Side-chain replacements in a minibinder against a bacterial HEAT repeat protein

A glutamine on one helix of the target, a bacterial HEAT repeat domain-containing protein, sat near the middle of the site, accepting both polar and hydrophobic neighbours from an 81-residue minibinder. Nothing was tested at the bench: all structures and effects on binding were computed.

Target: MTATQLLQAVGPELRDEIITYIQTQERAAYRVVIQNLSAARRLRPVFVQKKTKAEQAVWVADQLKLKSSEDITAQLLQIWLIKGQQEMLVTFLDAVGIEHDGKGEVQDLPEEIEEDKADAGVAALMEKFPAKKVALYLFMFQLQKPDGWDGLKKAIEKNPELKLEVA

Starting binder: NFIEFLEEEFEGRENLREVVREFKEFLKKRPIEDPNELFLQFYYFLNRYARRGGGINEEEVREAFRIVRRYFRRFFFRRRR

Here is the predicted structure of the unmutated complex.
């Protein structure tokens, strides 16, 4: 599943939460997102930037659905997860047993993870966070590691609530 | 660091090294410390350079982009340690 597919599959409410987060809490990154998206449409950024914030968010949402925007969408989702969802990252790392600095910073990522540890990580996430956010995080994790942890893949497949469908 | 990575990966690829030189000059004026923002900014430079007919074709852009993605693919778990 691609990043543009993930953003569509989680629905408009979470999509808008993510875009609003970037727009308000990650303004420097947001400006560069606007540069990228406007350039792809052969528009100067000022055409987008003169819109109201609400109008910009609608325009951005429309652009992020496009296959040509895959890399921008992936990066935006990563920013939201790493900076805006640190508790979710820490919850997973703690439950799996991966040492970190309390903010999700890891020195050594294991090459593989045992299925029972992955099961514990997924269970901990499902207990604390909405299924759509958990699914987004875990699928984005898999996108970053194409070779993936087989144990995590199996743990996700055991949980039908994490299944995302492209509209 | 990211600039050193690019200079190494694009050794012998003069048109891509020109993009890196332009980006390096940009960073002198507007430093970027956030790796996520840094990725987005270089991605913009790469695509803009290709669109201006800067001597790289679409296949070279796709290859350069795969290399850049490789550097940033691990940023969930990649820290200086």
């Amino acid at each position: 599943m691609t990043a543009t597919q993930l953003l569509q599959a989680v629905g408009p409410e979470l999509r808008d939460e993510i875009i609003t987060y970037i727009q308000t809490q990650e303004r420097a990154a947001y400006r560069v997102v606007i540069q990228n998206l406007s350039a792809a449409r052969r528009l100067r950024p000022v055409f987008v930037q003169k819109k109201t914030k609400a109008e910009q968010a609608v325009w951005v949402a429309d652009q992020l659905k496009l296959k040509s925007s895959e890399d921008i969408t992936a990066q935006l989702l990563q920013i939201w997860l790493i900076k805006g969802q640190q508790e979710m990252l820490v919850t997973f790392l703690d439950a799996v047993g991966i040492e970190h600095d309390g903010k999700g910073e890891v020195q050594d990522l294991p090459e593989e993870i045992e299925e029972d540890k992955a099961d514990a990580g997924v269970a901990a996430l499902m207990e604390k966070f909405p299924a759509k956010k958990v699914a987004l995080y875990l699928f984005m994790f898999q996108l970053q590691k194409p070779d993936g942890w087989d144990g995590l893949k199996k743990a996700i497949e055991k949980n039908p609530e994490l299944k995302l469908e492209v509209a | 660091n990211f600039i050193e990575f690019l200079e190494e990966e694009f050794e012998g690829r003069e048109n891509l090294r020109e993009v890196v030189r332009e980006f390096k000059e940009f960073l002198k004026k507007r430093p970027i410390e956030d790796p996520n923002e840094l990725f987005l900014q270089f991605y913009y430079f790469l695509n803009r350079y290709a669109r201006r007919g800067g001597g790289i074709n679409e296949e070279e852009v796709r290859e350069a982009f795969r290399i850049v993605r490789r550097y940033f693919r691990r940023f969930f778990f990649r820290r200086r340690r």

That glutamine was the target's Gln75. Binder helix 3 lay against it and along the target helix running from Ala28 to Ala39, while binder helix 4 reached Gln78, Ile82, Phe141 and Gln144. Each step was compared with the current lead, initially the starting binder. All replacements were in the binder.

Step 1, Phe76Leu with Phe77Ile, ranked about the same and was not kept. Leu76 gave up the target's Leu81 but reached Tyr137 and Phe141, while Ile77 held Phe141 and added Leu109. This largely hydrophobic patch appeared to accept aliphatic side chains as readily as aromatic ones.

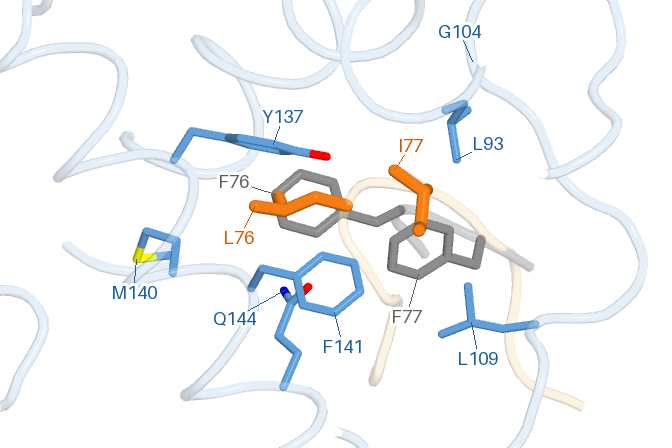
Phe76Leu and Phe77Ile near target Leu109, Tyr137, Phe141 and Gln144, with old side chains gray, new ones orange and target residues blue. Each close-up shows one of several predicted models, with close polar atoms joined by dashes; the description keeps to bonds found in a majority of the models.

In step 2, Asn36His and Arg80Gly ranked better, giving a new lead. Like the asparagine, His36 hydrogen-bonded to the target's Gln75 and packed against Ile79. Arg80 had only grazed target Glu105, and glycine made no lasting contact. These small differences did not explain the gain.

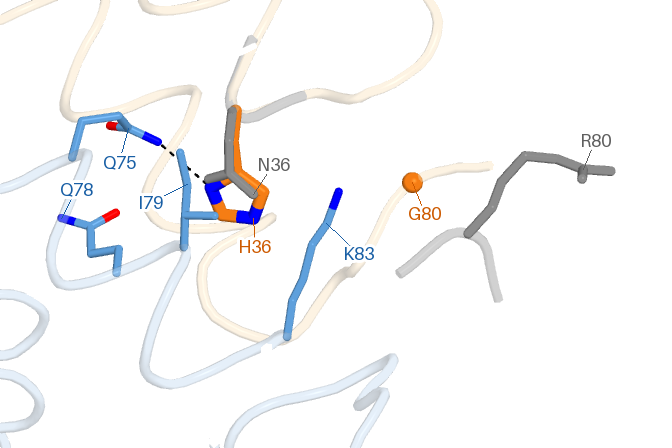
Asn36His and Arg80Gly, with target Gln75, Gln78, Ile79 and Lys83.

Step 3 combined His36Trp, Arg73Tyr and Phe76Val, and ranked worse. Trp36 spread over more of the target, from Gln75 to Lys83, but lost the hydrogen bond to Gln75. Tyr73 settled against target Gln78 and Gln144. Val76 retained only Ile82, letting go of Gln78, Phe141 and Gln144, so valine may have been too short to fill that patch.

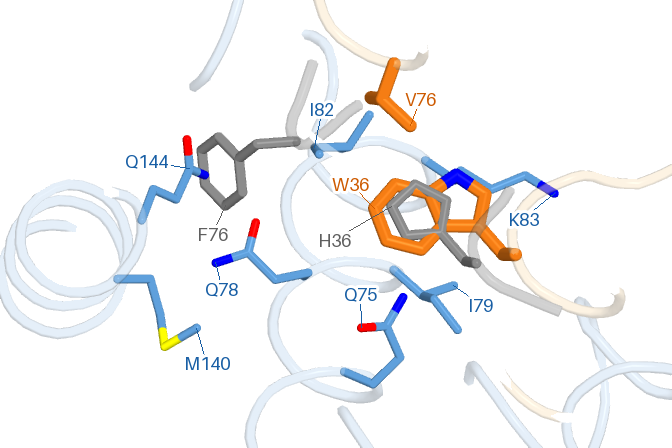
His36Trp and Phe76Val, with target Gln75, Ile79, Ile82 and Gln144.

Gln41Lys and Asn57Thr, in step 4, left the ranking essentially unchanged and were set aside. Lys41 still lay against the target's Val32 and added a hydrogen bond to Gln35, without evident benefit. Neither residue at position 57 had a steady contact with the target.

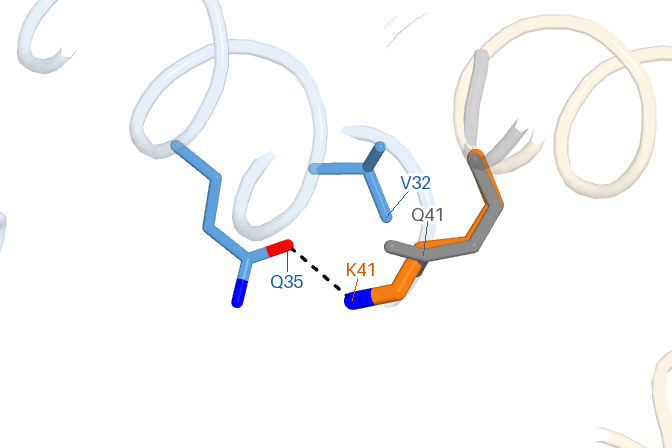
Gln41Lys beside target Val32 and Gln35.

Step 5 introduced Phe39His and Tyr43Gln, which ranked far worse. His39 stayed against the target's Gln75 and hydrogen-bonded to it, while the binder's His36 switched its bond from Gln75 to Gln78. Tyr43 had rested on target Asn36, Asp71 and Ile72, which Gln43 only brushed. Losing that broad aromatic surface was a plausible cause, although position 39 may have contributed.

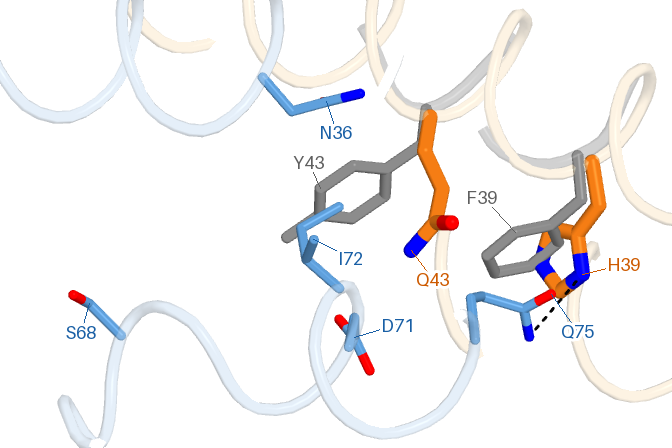
Tyr43Gln and Phe39His, with target Asn36, Asp71, Ile72 and Gln75.

With Asp34Leu and His36Asn, step 6 ranked far worse, and the binder could not be placed reliably. Asp34 had formed a salt bridge with the target's Lys83, despite lying near the like-charged Glu26. Because asparagine at position 36 had supported a complex in the starting binder, suspicion fell mainly on the leucine, which could not pair with the lysine.

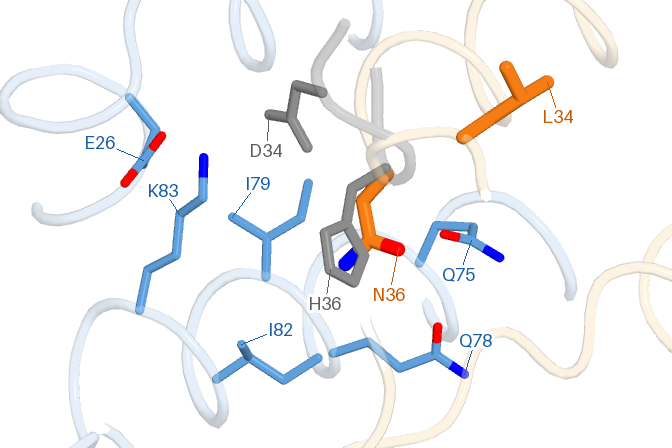
His36Asn and Asp34Leu, with target Glu26, Gln75, Ile79 and Lys83.

His36Asp and Gln41Arg ranked level with the current lead in step 7 and were not adopted. Asp36 preserved the contacts with target Gln75 and Ile79 and added a salt bridge to Lys83. Arg41 stayed on Val32 and hydrogen-bonded to Gln35. The binder also shifted, and its Phe77 left the target's Phe141, perhaps offsetting the polar gains.

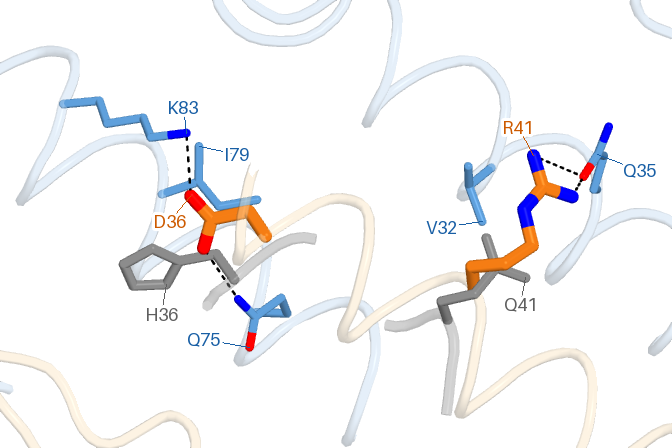
His36Asp and Gln41Arg, with target Val32, Gln35, Gln75 and Lys83.

In step 8, Leu40Asn with Tyr43Asn ranked far worse, leaving no dependable model of the complex. Leu40 had packed against the target's Val32, Val33 and Gln75, with a backbone hydrogen bond to Asn36, and Tyr43 had covered neighbouring Ile72. Short polar amides were probably poor partners for this mostly nonpolar surface.

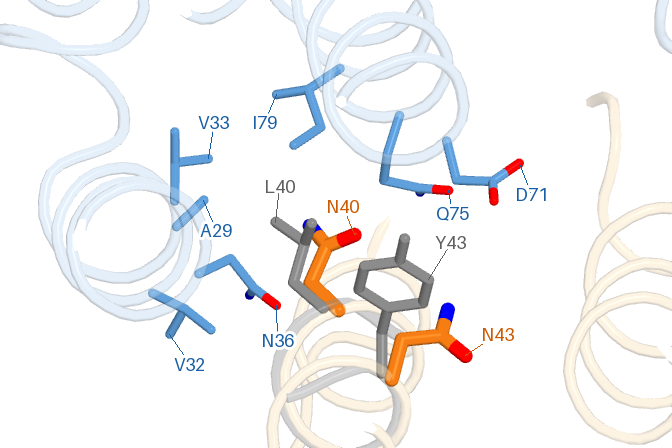
Leu40Asn and Tyr43Asn, laid onto the earlier design's pose, with target Val32, Val33, Asn36 and Asp71.

Step 9 joined Leu40Asn to Arg69His and Phe76Met, and ranked far worse. Placement was again uncertain. The replacements removed the leucine from the target's valines, the arginine from its salt bridge with Asp71, and the ring from Ile82 and Phe141. Leu40Asn was shared with the preceding step, making it a likely but unproven culprit.

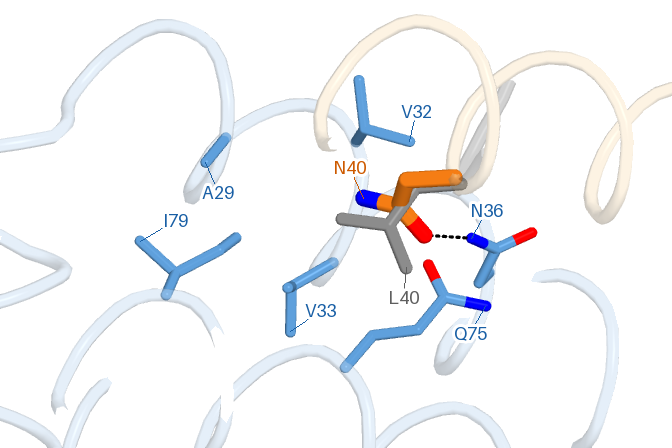
Leu40Asn among target Ala29, Val32, Val33 and Gln75.

Gln41Lys and Phe72Met, in step 10, ranked better and were carried forward. Lys41 again lay on the target's Val32 and bonded to Gln35. Phe72 had made no sustained contact, whereas the flexible Met72 packed against target Gln75. Since the lysine had brought no clear gain in step 4, methionine was the likelier contributor.

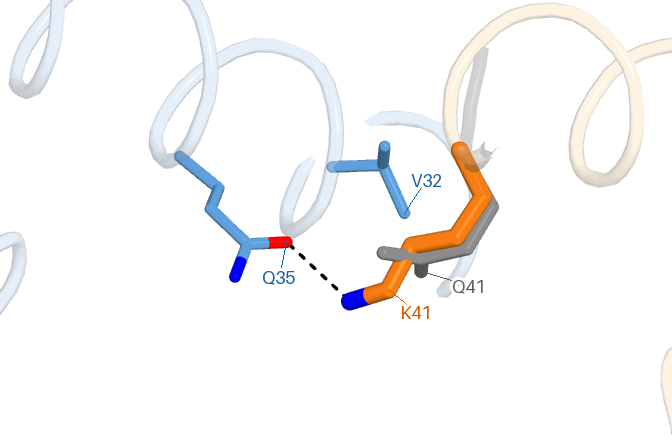
Gln41Lys with target Val32 and Gln35.

Step 11, Leu40Tyr with Phe65Glu, ranked far worse and yielded no trustworthy binding arrangement. Tyrosine brought extra bulk and a hydroxyl to the position facing the target's valines. Glutamate put a negative charge where Phe65 had rested against target Asp71. Either crowding or repulsion could have been responsible.

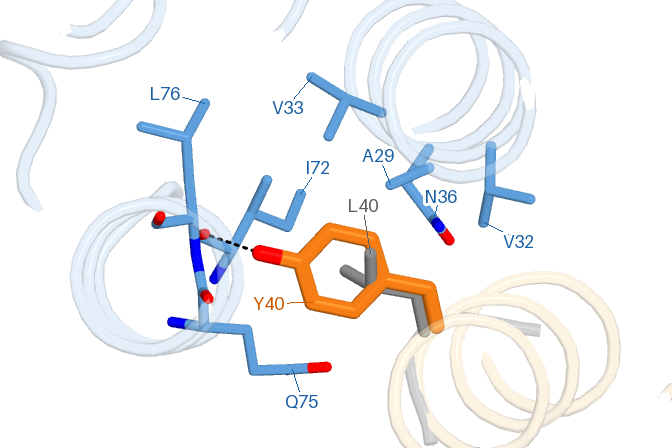
Leu40Tyr near target Val32, Val33, Ile72 and Gln75.

In step 12, Tyr44Phe, Ala64Gly and Phe65Arg ranked better and became part of the current lead. Phe44 kept the tyrosine's packing on target Gln35 and Asn36 and its backbone hydrogen bond, so the hydroxyl seemed dispensable. Position 64 remained away from the target. Arg65 barely reached Asp71, although its charge suited that acidic neighbour. Elsewhere, binder Tyr43 gained a hydrogen bond to Asp71 and Phe76 extended to Leu81 and Tyr137, while Arg79 lost a salt bridge with Glu105. No single replacement could be credited.

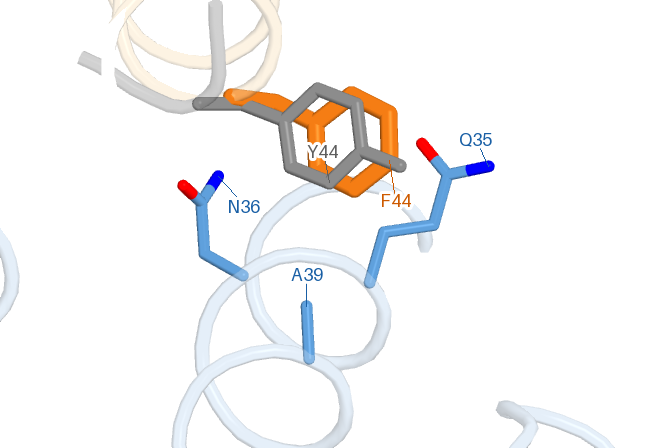
Tyr44Phe beside target Gln35, Asn36 and Ala39.

Arg69His with Arg79Tyr ranked far worse in step 13. His69 lost the salt bridge to the target's Asp71 and merely grazed Gln144, and the binder's Tyr43 also lost its bond to Asp71. Tyr79 hardly touched target Glu105, against which the arginine had packed. Removing positive charge beside these acidic residues probably weakened the predicted binding.

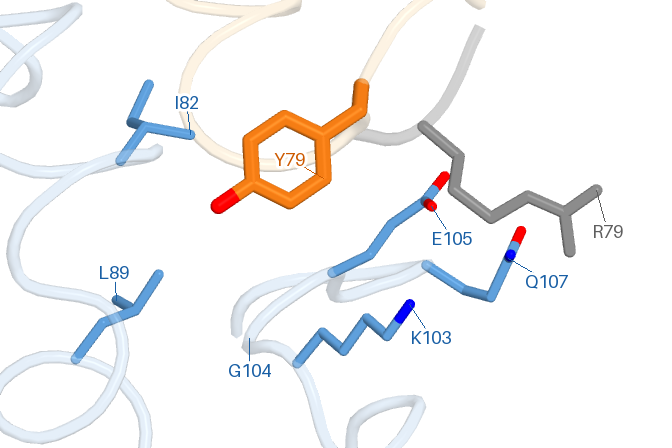
Arg79Tyr near target Lys103, Glu105 and Gln107.

Step 14 made Phe39Tyr and Leu40Phe, and the design ranked worse. Tyr39 pressed more closely against the target's Gln75, while Phe40 kept the leucine's contacts and added Ile72 and Ile79. The contacts therefore did not account for the decline, though a rigid ring may have fitted position 40 less comfortably.

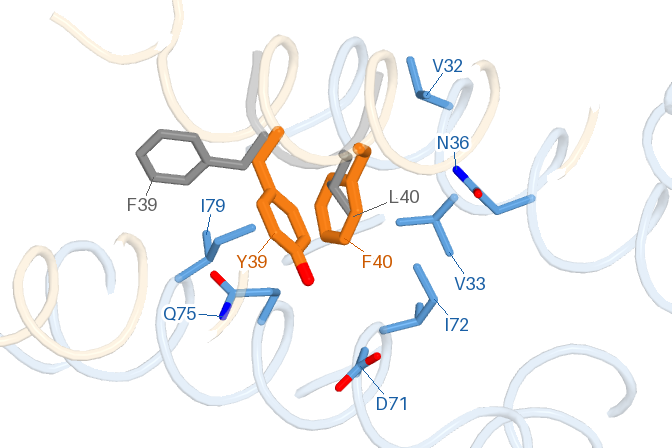
Leu40Phe and Phe39Tyr, with target Val32, Ile72, Gln75 and Ile79.

Lys41Tyr and Arg51Asp, in step 15, ranked far worse. Tyr41 remained on the target's Val32 but lost the hydrogen bond to Gln35, and the short Asp51 no longer reached Ala39. Binder Glu37 also left Ala28, Phe44 loosened from Asn36, and Tyr43 lost its bond to Asp71. Helix 3 seemed less well seated, despite a new salt bridge between binder Arg65 and Asp71.

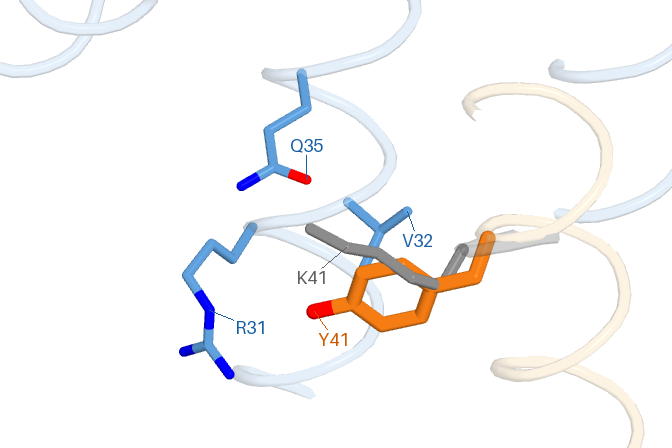
Lys41Tyr beside target Arg31, Val32 and Gln35.

In step 16, Leu40Ile with Met72Gly ranked far worse. Ile40 kept most of the leucine's contacts but missed the target's Ala29. Gly72 lost the packing on Gln75 and a backbone hydrogen bond to Gln78, and binder Tyr43 again lost its bond to Asp71. Glycine and the beta-branched isoleucine also favour helices less than the residues they replaced, which may have added to the cost.

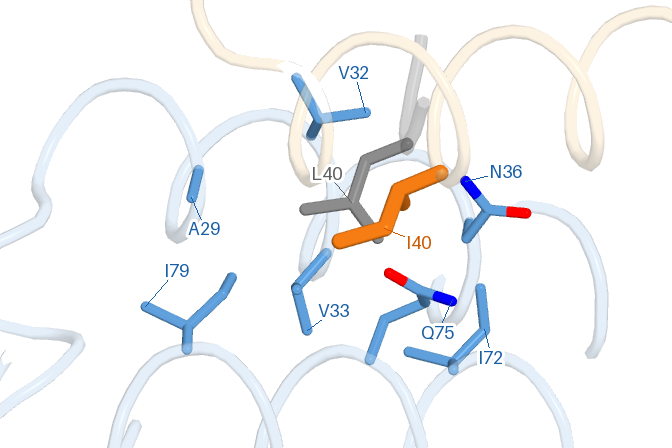
Leu40Ile among target Ala29, Val32, Val33 and Gln75.

The best design was the one from step 12, carrying Asn36His, Gln41Lys, Tyr44Phe, Ala64Gly, Phe65Arg, Phe72Met and Arg80Gly. It ranked far better than the starting binder, and its interface was predicted with confidence.

Final binder: NFIEFLEEEFEGRENLREVVREFKEFLKKRPIEDPHELFLKFYFFLNRYARRGGGINEEEVREGRRIVRRYMRRFFFRRGR

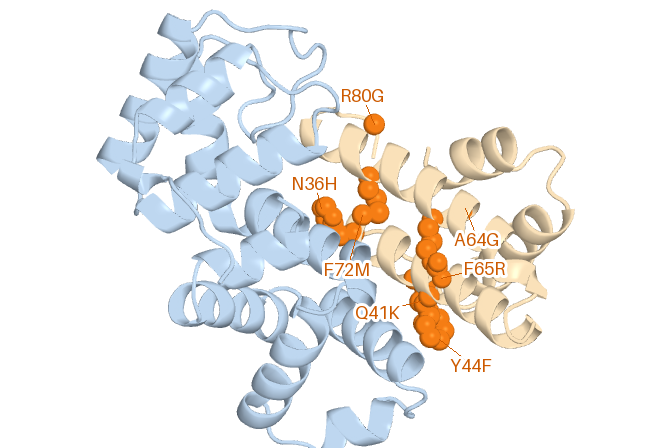
The final complex, with the target pale blue, the binder pale orange and side chains that differ from the start as orange spheres.

Because replacements always came in groups, the preferences at single positions remained inferences. On binder helix 3, the predictions favored leucine at 40 against the target's Ala29, Val32, Val33 and Gln75; every variant with asparagine, tyrosine, phenylalanine or isoleucine there ranked lower. They also favored tyrosine at 43 for target Asp71 and Ile72, an aromatic ring at 44 for Gln35 and Asn36, and long basic side chains at 41 and 51. Histidine or aspartate suited position 36. On helix 4, they favored methionine at 72 against target Gln75, and sizeable hydrophobic residues at 76 and 77 for the patch around Ile82, Leu109 and Phe141.

Around this core, the predictions favored complementary charges: binder Asp34 for target Lys83, Arg69 for Asp71, and Arg79 near Glu105. They weighed against removing those charges, placing an acid at 51 or 65, shrinking positions 43, 72 or 76 to short or polar side chains, and adding bulk at 36 or 40 simply to touch more of the target.